# Side-chain swaps in a minibinder for MraZ

The target is the transcriptional regulator MraZ: MFIGTYQHNIDAKGRVIIPAKFREELGDSFYVTKGLNNCLFVLSAEQWSLFLEKLSSQPISKATNIARFFCAGAAEAVPNAQGRVLIPDTLRKYANLDKDVTVIGSGNRVEIWNTDSWNDYLSAQNQSSILDAMELLGI

The starting minibinder is: HHPPTRREKLERTVRISEAMERFLEQNIAILKAMFKRVAAELIAHRRSARATGEREEELERQLAAIVQLIRIDKSDLAFVRAVKADAQRELQ

Computed backbone of the complex, before any changes:
Amino acid sequence: MFIGTYQHNIDAKGRVIIPAKFREELGDSFYVTKGLNNCLFVLSAEQWSLFLEKLSSQPISKATNIARFFCAGAAEAVPNAQGRVLIPDTLRKYANLDKDVTVIGSGNRVEIWNTDSWNDYLSAQNQSSILDAMELLGI
Amino acid sequence: HHPPTRREKLERTVRISEAMERFLEQNIAILKAMFKRVAAELIAHRRSARATGEREEELERQLAAIVQLIRIDKSDLAFVRAVKADAQRELQ
């Protein structure tokens, strides 16, 4: 379960800090892949396996091959001692990661955004009152 | 290895869209459950003798963040469903 928003930078080597709070639940290694809206999804090994399983009734090895064709550049990430993970160049280009980066918890996943893209995406959403939120949730 | 046919590309799009649809639906349910837990905590905090404005504001910020995440996932779900529907029509 991931929640929170963290402002970081991508370094000259293409590395981004994953907050320690998220790394505790992600585990020692996890997967970075293309997300929706030109962000990156960061998935635990368990969530990655569940996602691949839903792509096919095929064995996990075949589901992995299908996901690689769909999610070109998906990569296993192992954070260094400082909690930094290398974002491959293809994923950096997809998400336009070149300076300021926003890392968010989004329930069952972590997301990595170009900070300007995140702010633009948020500004495009309807603003709402608490009453509107309760209607959205079906309370 | 052969390049996929147009039909194979469309079938793959449907399968991936269905997987993403389930992934987003599951997360929307998780976020709704989280909202209810945080809302209950806020209500209990307001009734507590140890209530503080700082904690109340923090819980309110969490609720606002959860609502925004649900809106994002619902928007993404609608997009994914449209992609699936288009691919299914082309397979007919």

Every structure and every change in binding described here comes from computer prediction rather than laboratory measurement.

## Q68Y

What does Q68Y do in the binder's second helix? Predicted affinity falls below that of the starting design, which remains our reference until a round improves on it. The glutamine rests against target L122, whereas the tyrosine variant cannot be placed reliably. The ring may be too bulky here.

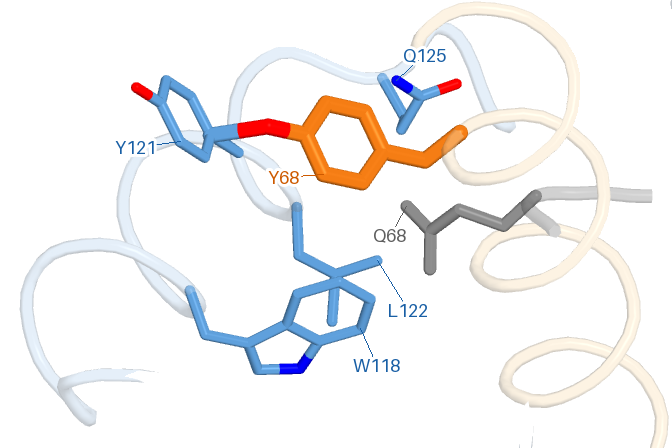
Q68Y near target W118, Y121 and L122, with the old side chain gray, the new one orange and target residues blue. Here and below, any dashes link polar atoms that lie close in one sampled model; the text counts only contacts that most of the models share.

## F35I

How does F35I fare in the binder's first helix? Computed binding goes down. The phenylalanine lies against target L137 and I139. The variant has no dependable pose, but since isoleucine is also hydrophobic, the ring's reach or shape probably matters.

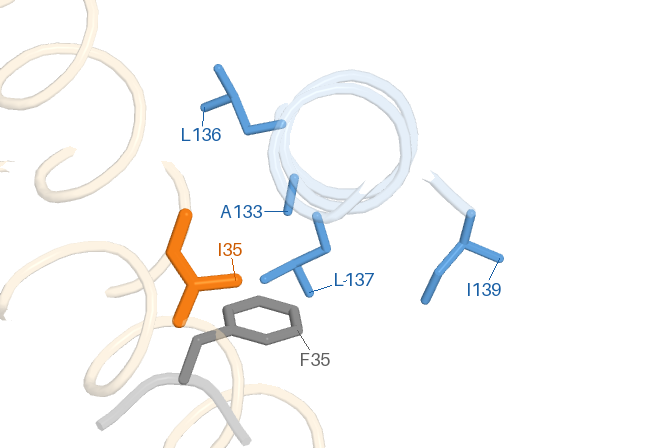
F35I beside target L136, L137 and I139.

## D76Y

What follows from D76Y in the binder's second helix? This swap is predicted to weaken binding. The aspartate touches target L36 and hydrogen-bonds to target N37 and Y121. Tyrosine leaves the placement uncertain, plausibly because a large ring cannot reproduce the bonds of a compact carboxylate.

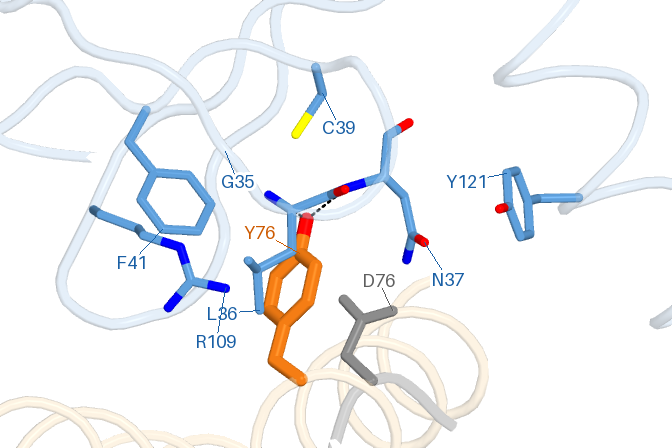
D76Y among target L36, N37 and Y121.

## F23M and M34L

Suppose the binder's first helix takes both F23M and M34L? Predicted binding is essentially unchanged, and neither swap is kept. At position 23, methionine retains the ring's contacts with target F41 and L43 while trading target N108 and R109 for F51. At position 34, leucine keeps target M1 but loses I3.

Elsewhere, binder E11 gains a salt bridge to target K62, binder R15 and A19 reach target Q58 and F51 respectively, and binder N27 stops leaning on target N108. These gains and losses may cancel.

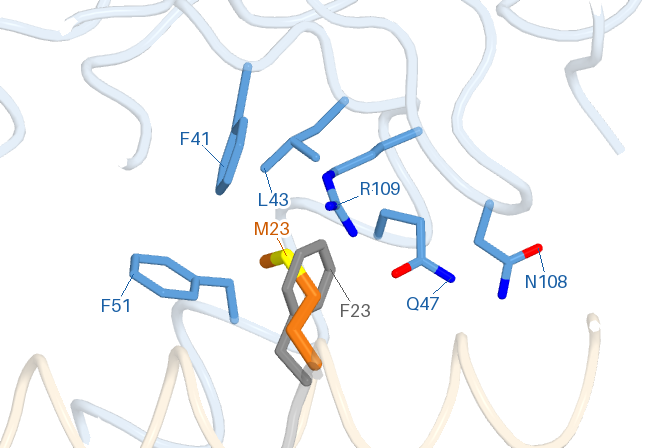
F23M next to target F41, L43 and F51.

## F23H and N27Q

What about F23H with N27Q, a turn apart on the same helix? Predicted affinity falls sharply, and no clear pose emerges. In the reference, binder F23 covers hydrophobic side chains, while binder N27 hydrogen-bonds to the backbone of target S106 and N108. Histidine's polarity or glutamine's extra length could be responsible, but this round cannot separate them.

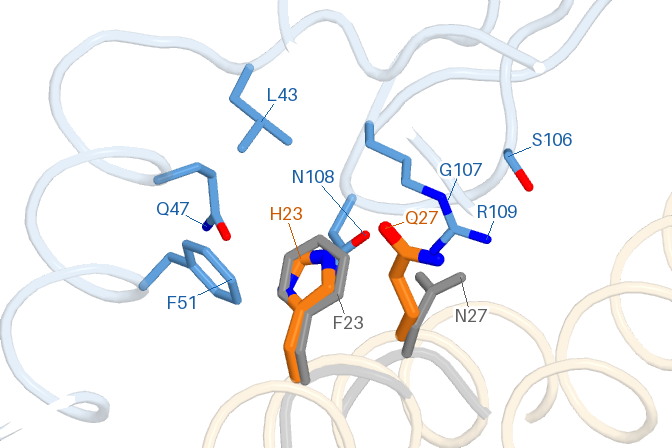
F23H and N27Q laid onto the reference pose, near target L43, S106 and N108.

## I16N and K74R

Where do I16N and K74R, one in each binder helix, take us? Computed binding stays about level, so the reference stands. Asparagine touches target F70 as isoleucine does. Arginine stays against target L136 but loses the lysine's hydrogen bond to that residue's backbone, while binder R12 picks up target F69. The lost bond seems dispensable, at least in this combination.

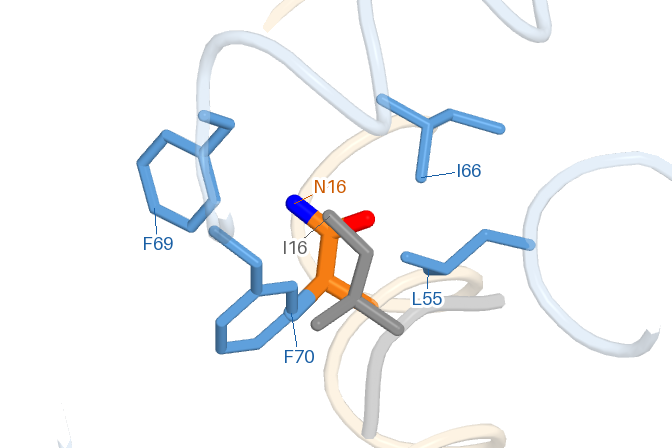
I16N near target L55, F69 and F70.

## N27E

What happens with N27E alone in the binder's first helix? Predicted binding is greatly reduced, with no trustworthy arrangement of the complex. Asparagine's amide can both donate and accept hydrogen bonds at the target's S106–N108 loop. Glutamate is longer, charged and unable to donate, any of which could spoil the fit.

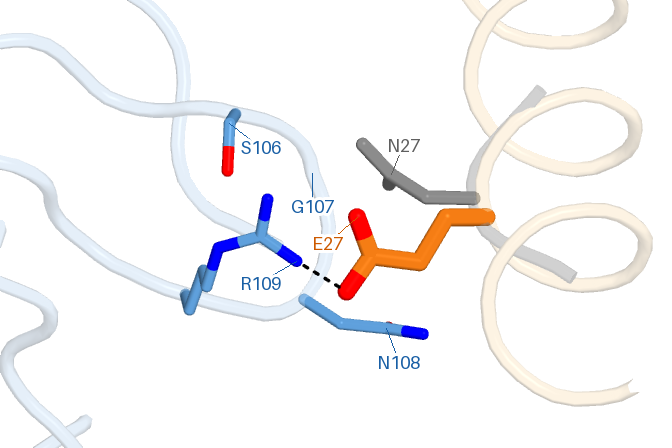
N27E at the target loop from S106 to R109.

## L31F

And L31F, a turn farther along the binder's helix? Computed binding goes down steeply. The leucine only grazes target G107, and the variant's placement is unresolved, so contacts alone do not explain the loss. Perhaps there is no room for a ring so near the loop.

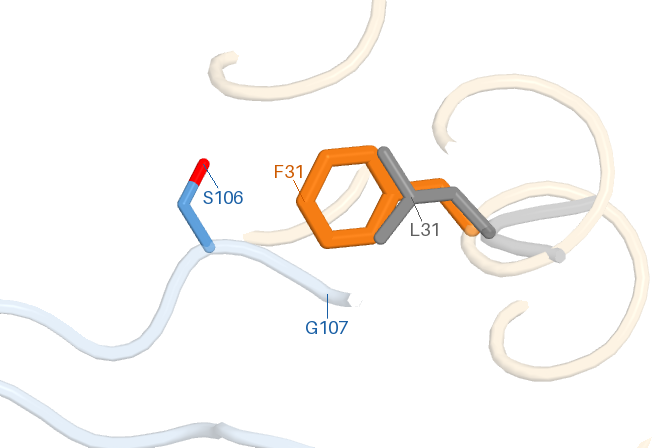
L31F beside target S106 and G107.

## F23Y

What does an added hydroxyl do, through F23Y in the binder? Predicted affinity falls. The phenylalanine nestles among target F41, L43, N108 and R109, while the tyrosine variant finds no convincing pose. Given that methionine is tolerated in a paired swap, this site may prefer a nonpolar group no larger than phenylalanine.

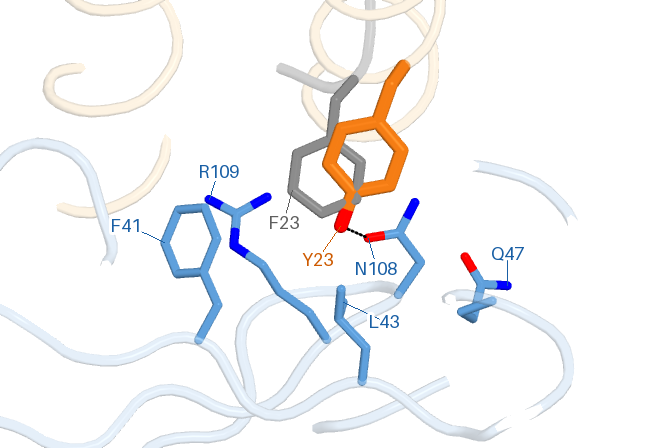
F23Y among target F41, L43, N108 and R109.

## H1N and L69E

How does the binder respond to H1N at its tip and L69E in its second helix? The pair is predicted to weaken binding, and the pose becomes doubtful. Binder H1 has no lasting contact, whereas binder L69 sits against target S106. Burying a charge there is the likelier cause, though neither swap is tested alone.

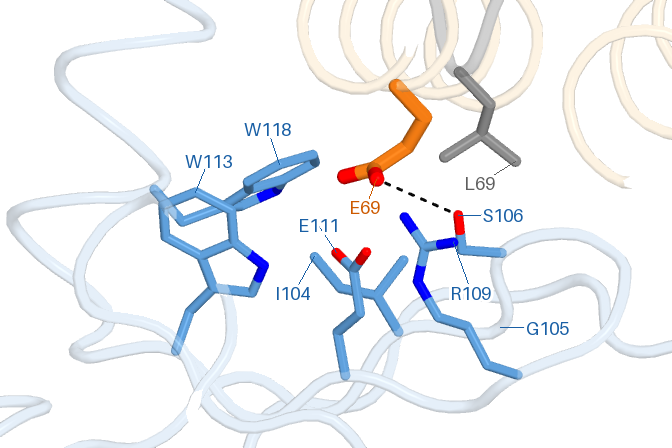
L69E near target S106, R109 and E111.

## N27D and M34E

What if N27D and M34E bring acidic groups to the binder's first helix? Predicted affinity falls a long way. The swaps replace the amide bonded to the target's loop and the methionine lying against target M1 and I3. The variant cannot be positioned with confidence, and either charge could contribute.

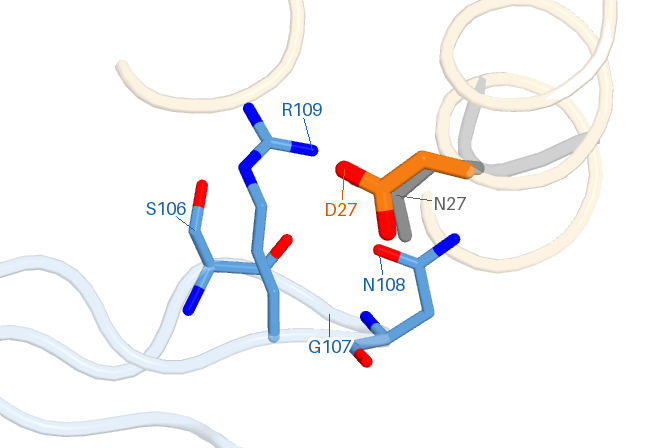
N27D laid onto the reference pose, beside target S106 to R109.

## N27L

How does a similarly sized side chain fare with N27L in the binder? Predicted binding is much reduced, leaving no reliable pose. Leucine's side chain cannot hydrogen-bond to the backbone of target S106 and N108, which suggests that filling the space is not enough.

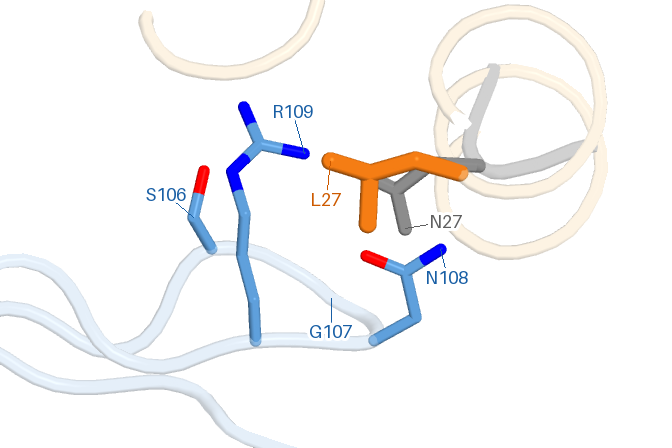
N27L superimposed on the reference pose, near target S106, G107 and N108.

## N27D

What, then, of N27D by itself? Computed binding drops heavily, so this binder swap needs no help from M34E to do harm. Aspartate has nearly asparagine's shape but exchanges the donating NH2 for a charged oxygen. Although the variant's pose is uncertain, the target's backbone appears to need a neutral donor.

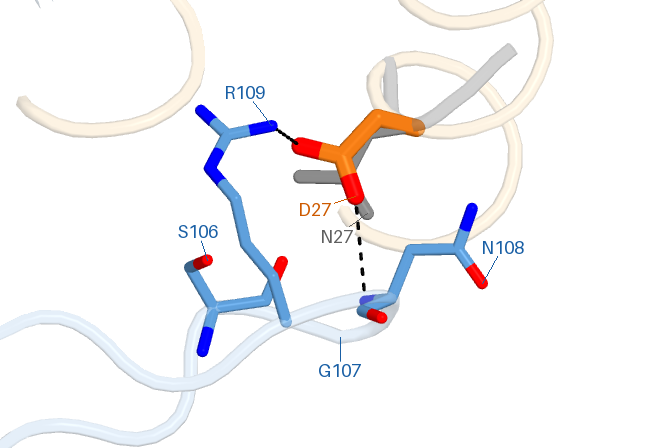
N27D facing target S106, N108 and R109.

## M34A

What comes of trimming a side chain with M34A in the binder's first helix? Predicted affinity rises, and this design becomes the reference. Alanine keeps the contact with target M1 and gives up target I3, while binder A19 gains target F51 and binder R22 gains target K54. The smaller residue may let the helix settle better along the target.

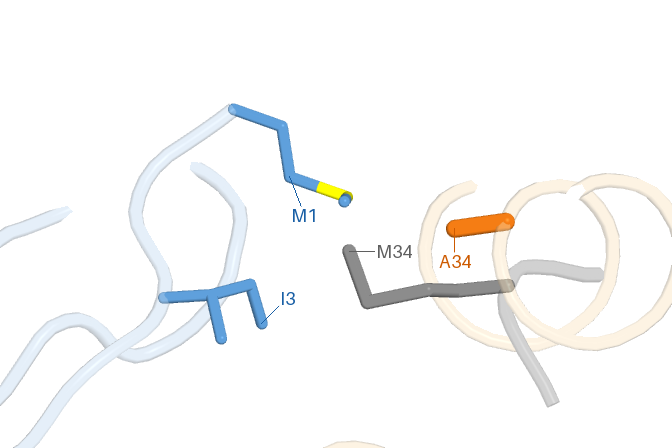
M34A beside target M1 and I3.

## N27K and R37Q

With M34A in place, what do N27K and R37Q do on the same helix? They are predicted to weaken binding severely, and both are dropped. In the reference, binder N27 keeps its backbone bonds and touches target G107 and N108, while binder R37 merely brushes target M1. The variant has no settled pose. Earlier rounds point to losing the asparagine, though lysine's effect is not isolated.

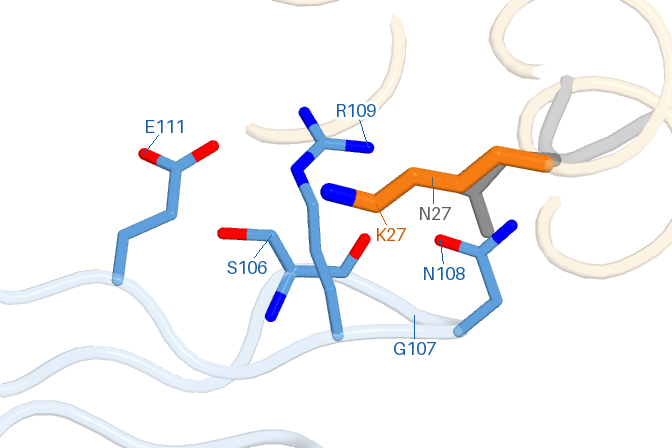
N27K laid onto the reference pose, near target S106, N108 and E111.

## I72L and F79R

What do I72L and F79R bring to the binder's second helix? Predicted binding is greatly improved, and both join M34A in the reference. Leucine keeps isoleucine's contacts with target W118 and Y121 and adds target Q125. Arginine replaces a phenylalanine that has no consistent partner, and hydrogen-bonds to target N37.

Binder S75 also gains a hydrogen bond to target Q125, and binder L24 and R71 meet target L36 and S128 respectively. Leucine's different branching and arginine's long polar reach may both help, but the credit belongs to the pair.

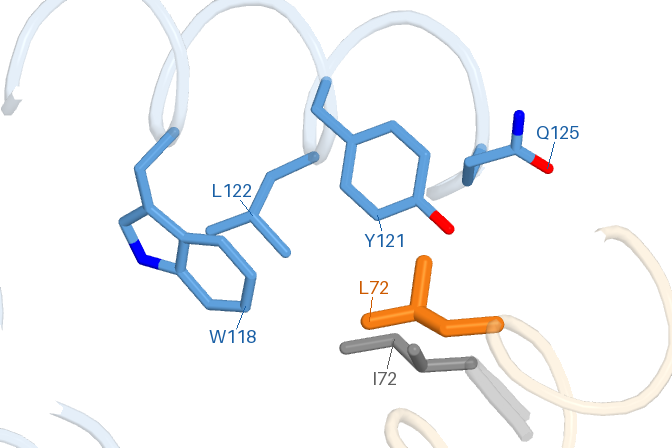
I72L among target W118, Y121, L122 and Q125.

## What MraZ wants from a binder

The best design carries M34A, I72L and F79R, with a confidently modelled interface and predicted binding far above the start: HHPPTRREKLERTVRISEAMERFLEQNIAILKAAFKRVAAELIAHRRSARATGEREEELERQLAAIVQLIRLDKSDLARVRAVKADAQRELQ

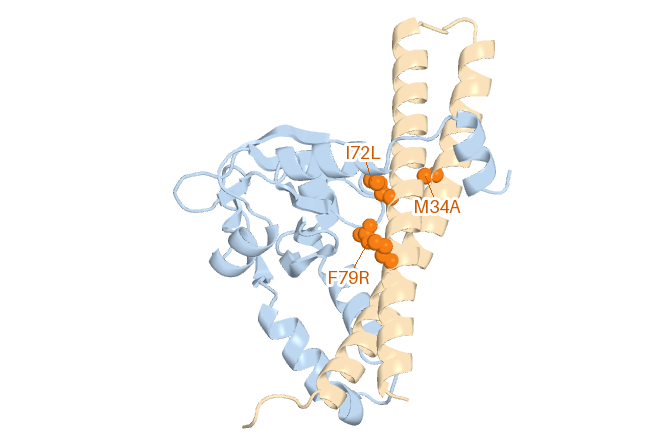
The final complex, with MraZ pale blue, the binder pale orange and the M34A, I72L and F79R side chains as orange spheres.

Above all, the predictions favor asparagine at binder position 27, bonded to the backbone of target S106 and N108. Every variant replacing it suffers a large computed loss. Along the same helix, they favor a nonpolar residue at 23 against target F41 and L43, a small one at 34 by target M1, and phenylalanine over isoleucine at 35 against target L137.

On the binder's second helix, they favor aspartate at 76 for target N37 and Y121, along with the pairing of leucine at 72 against target W118 and Y121 and arginine at 79 reaching target N37. Binder D73 forms a modelled salt bridge with target R109, though no swap tests it.

The predictions argue against phenylalanine at binder position 31, tyrosine at 23, 68 or 76, and probably a negative charge at 69. Positions 16 and 74 appear more forgiving, on the evidence of one paired swap.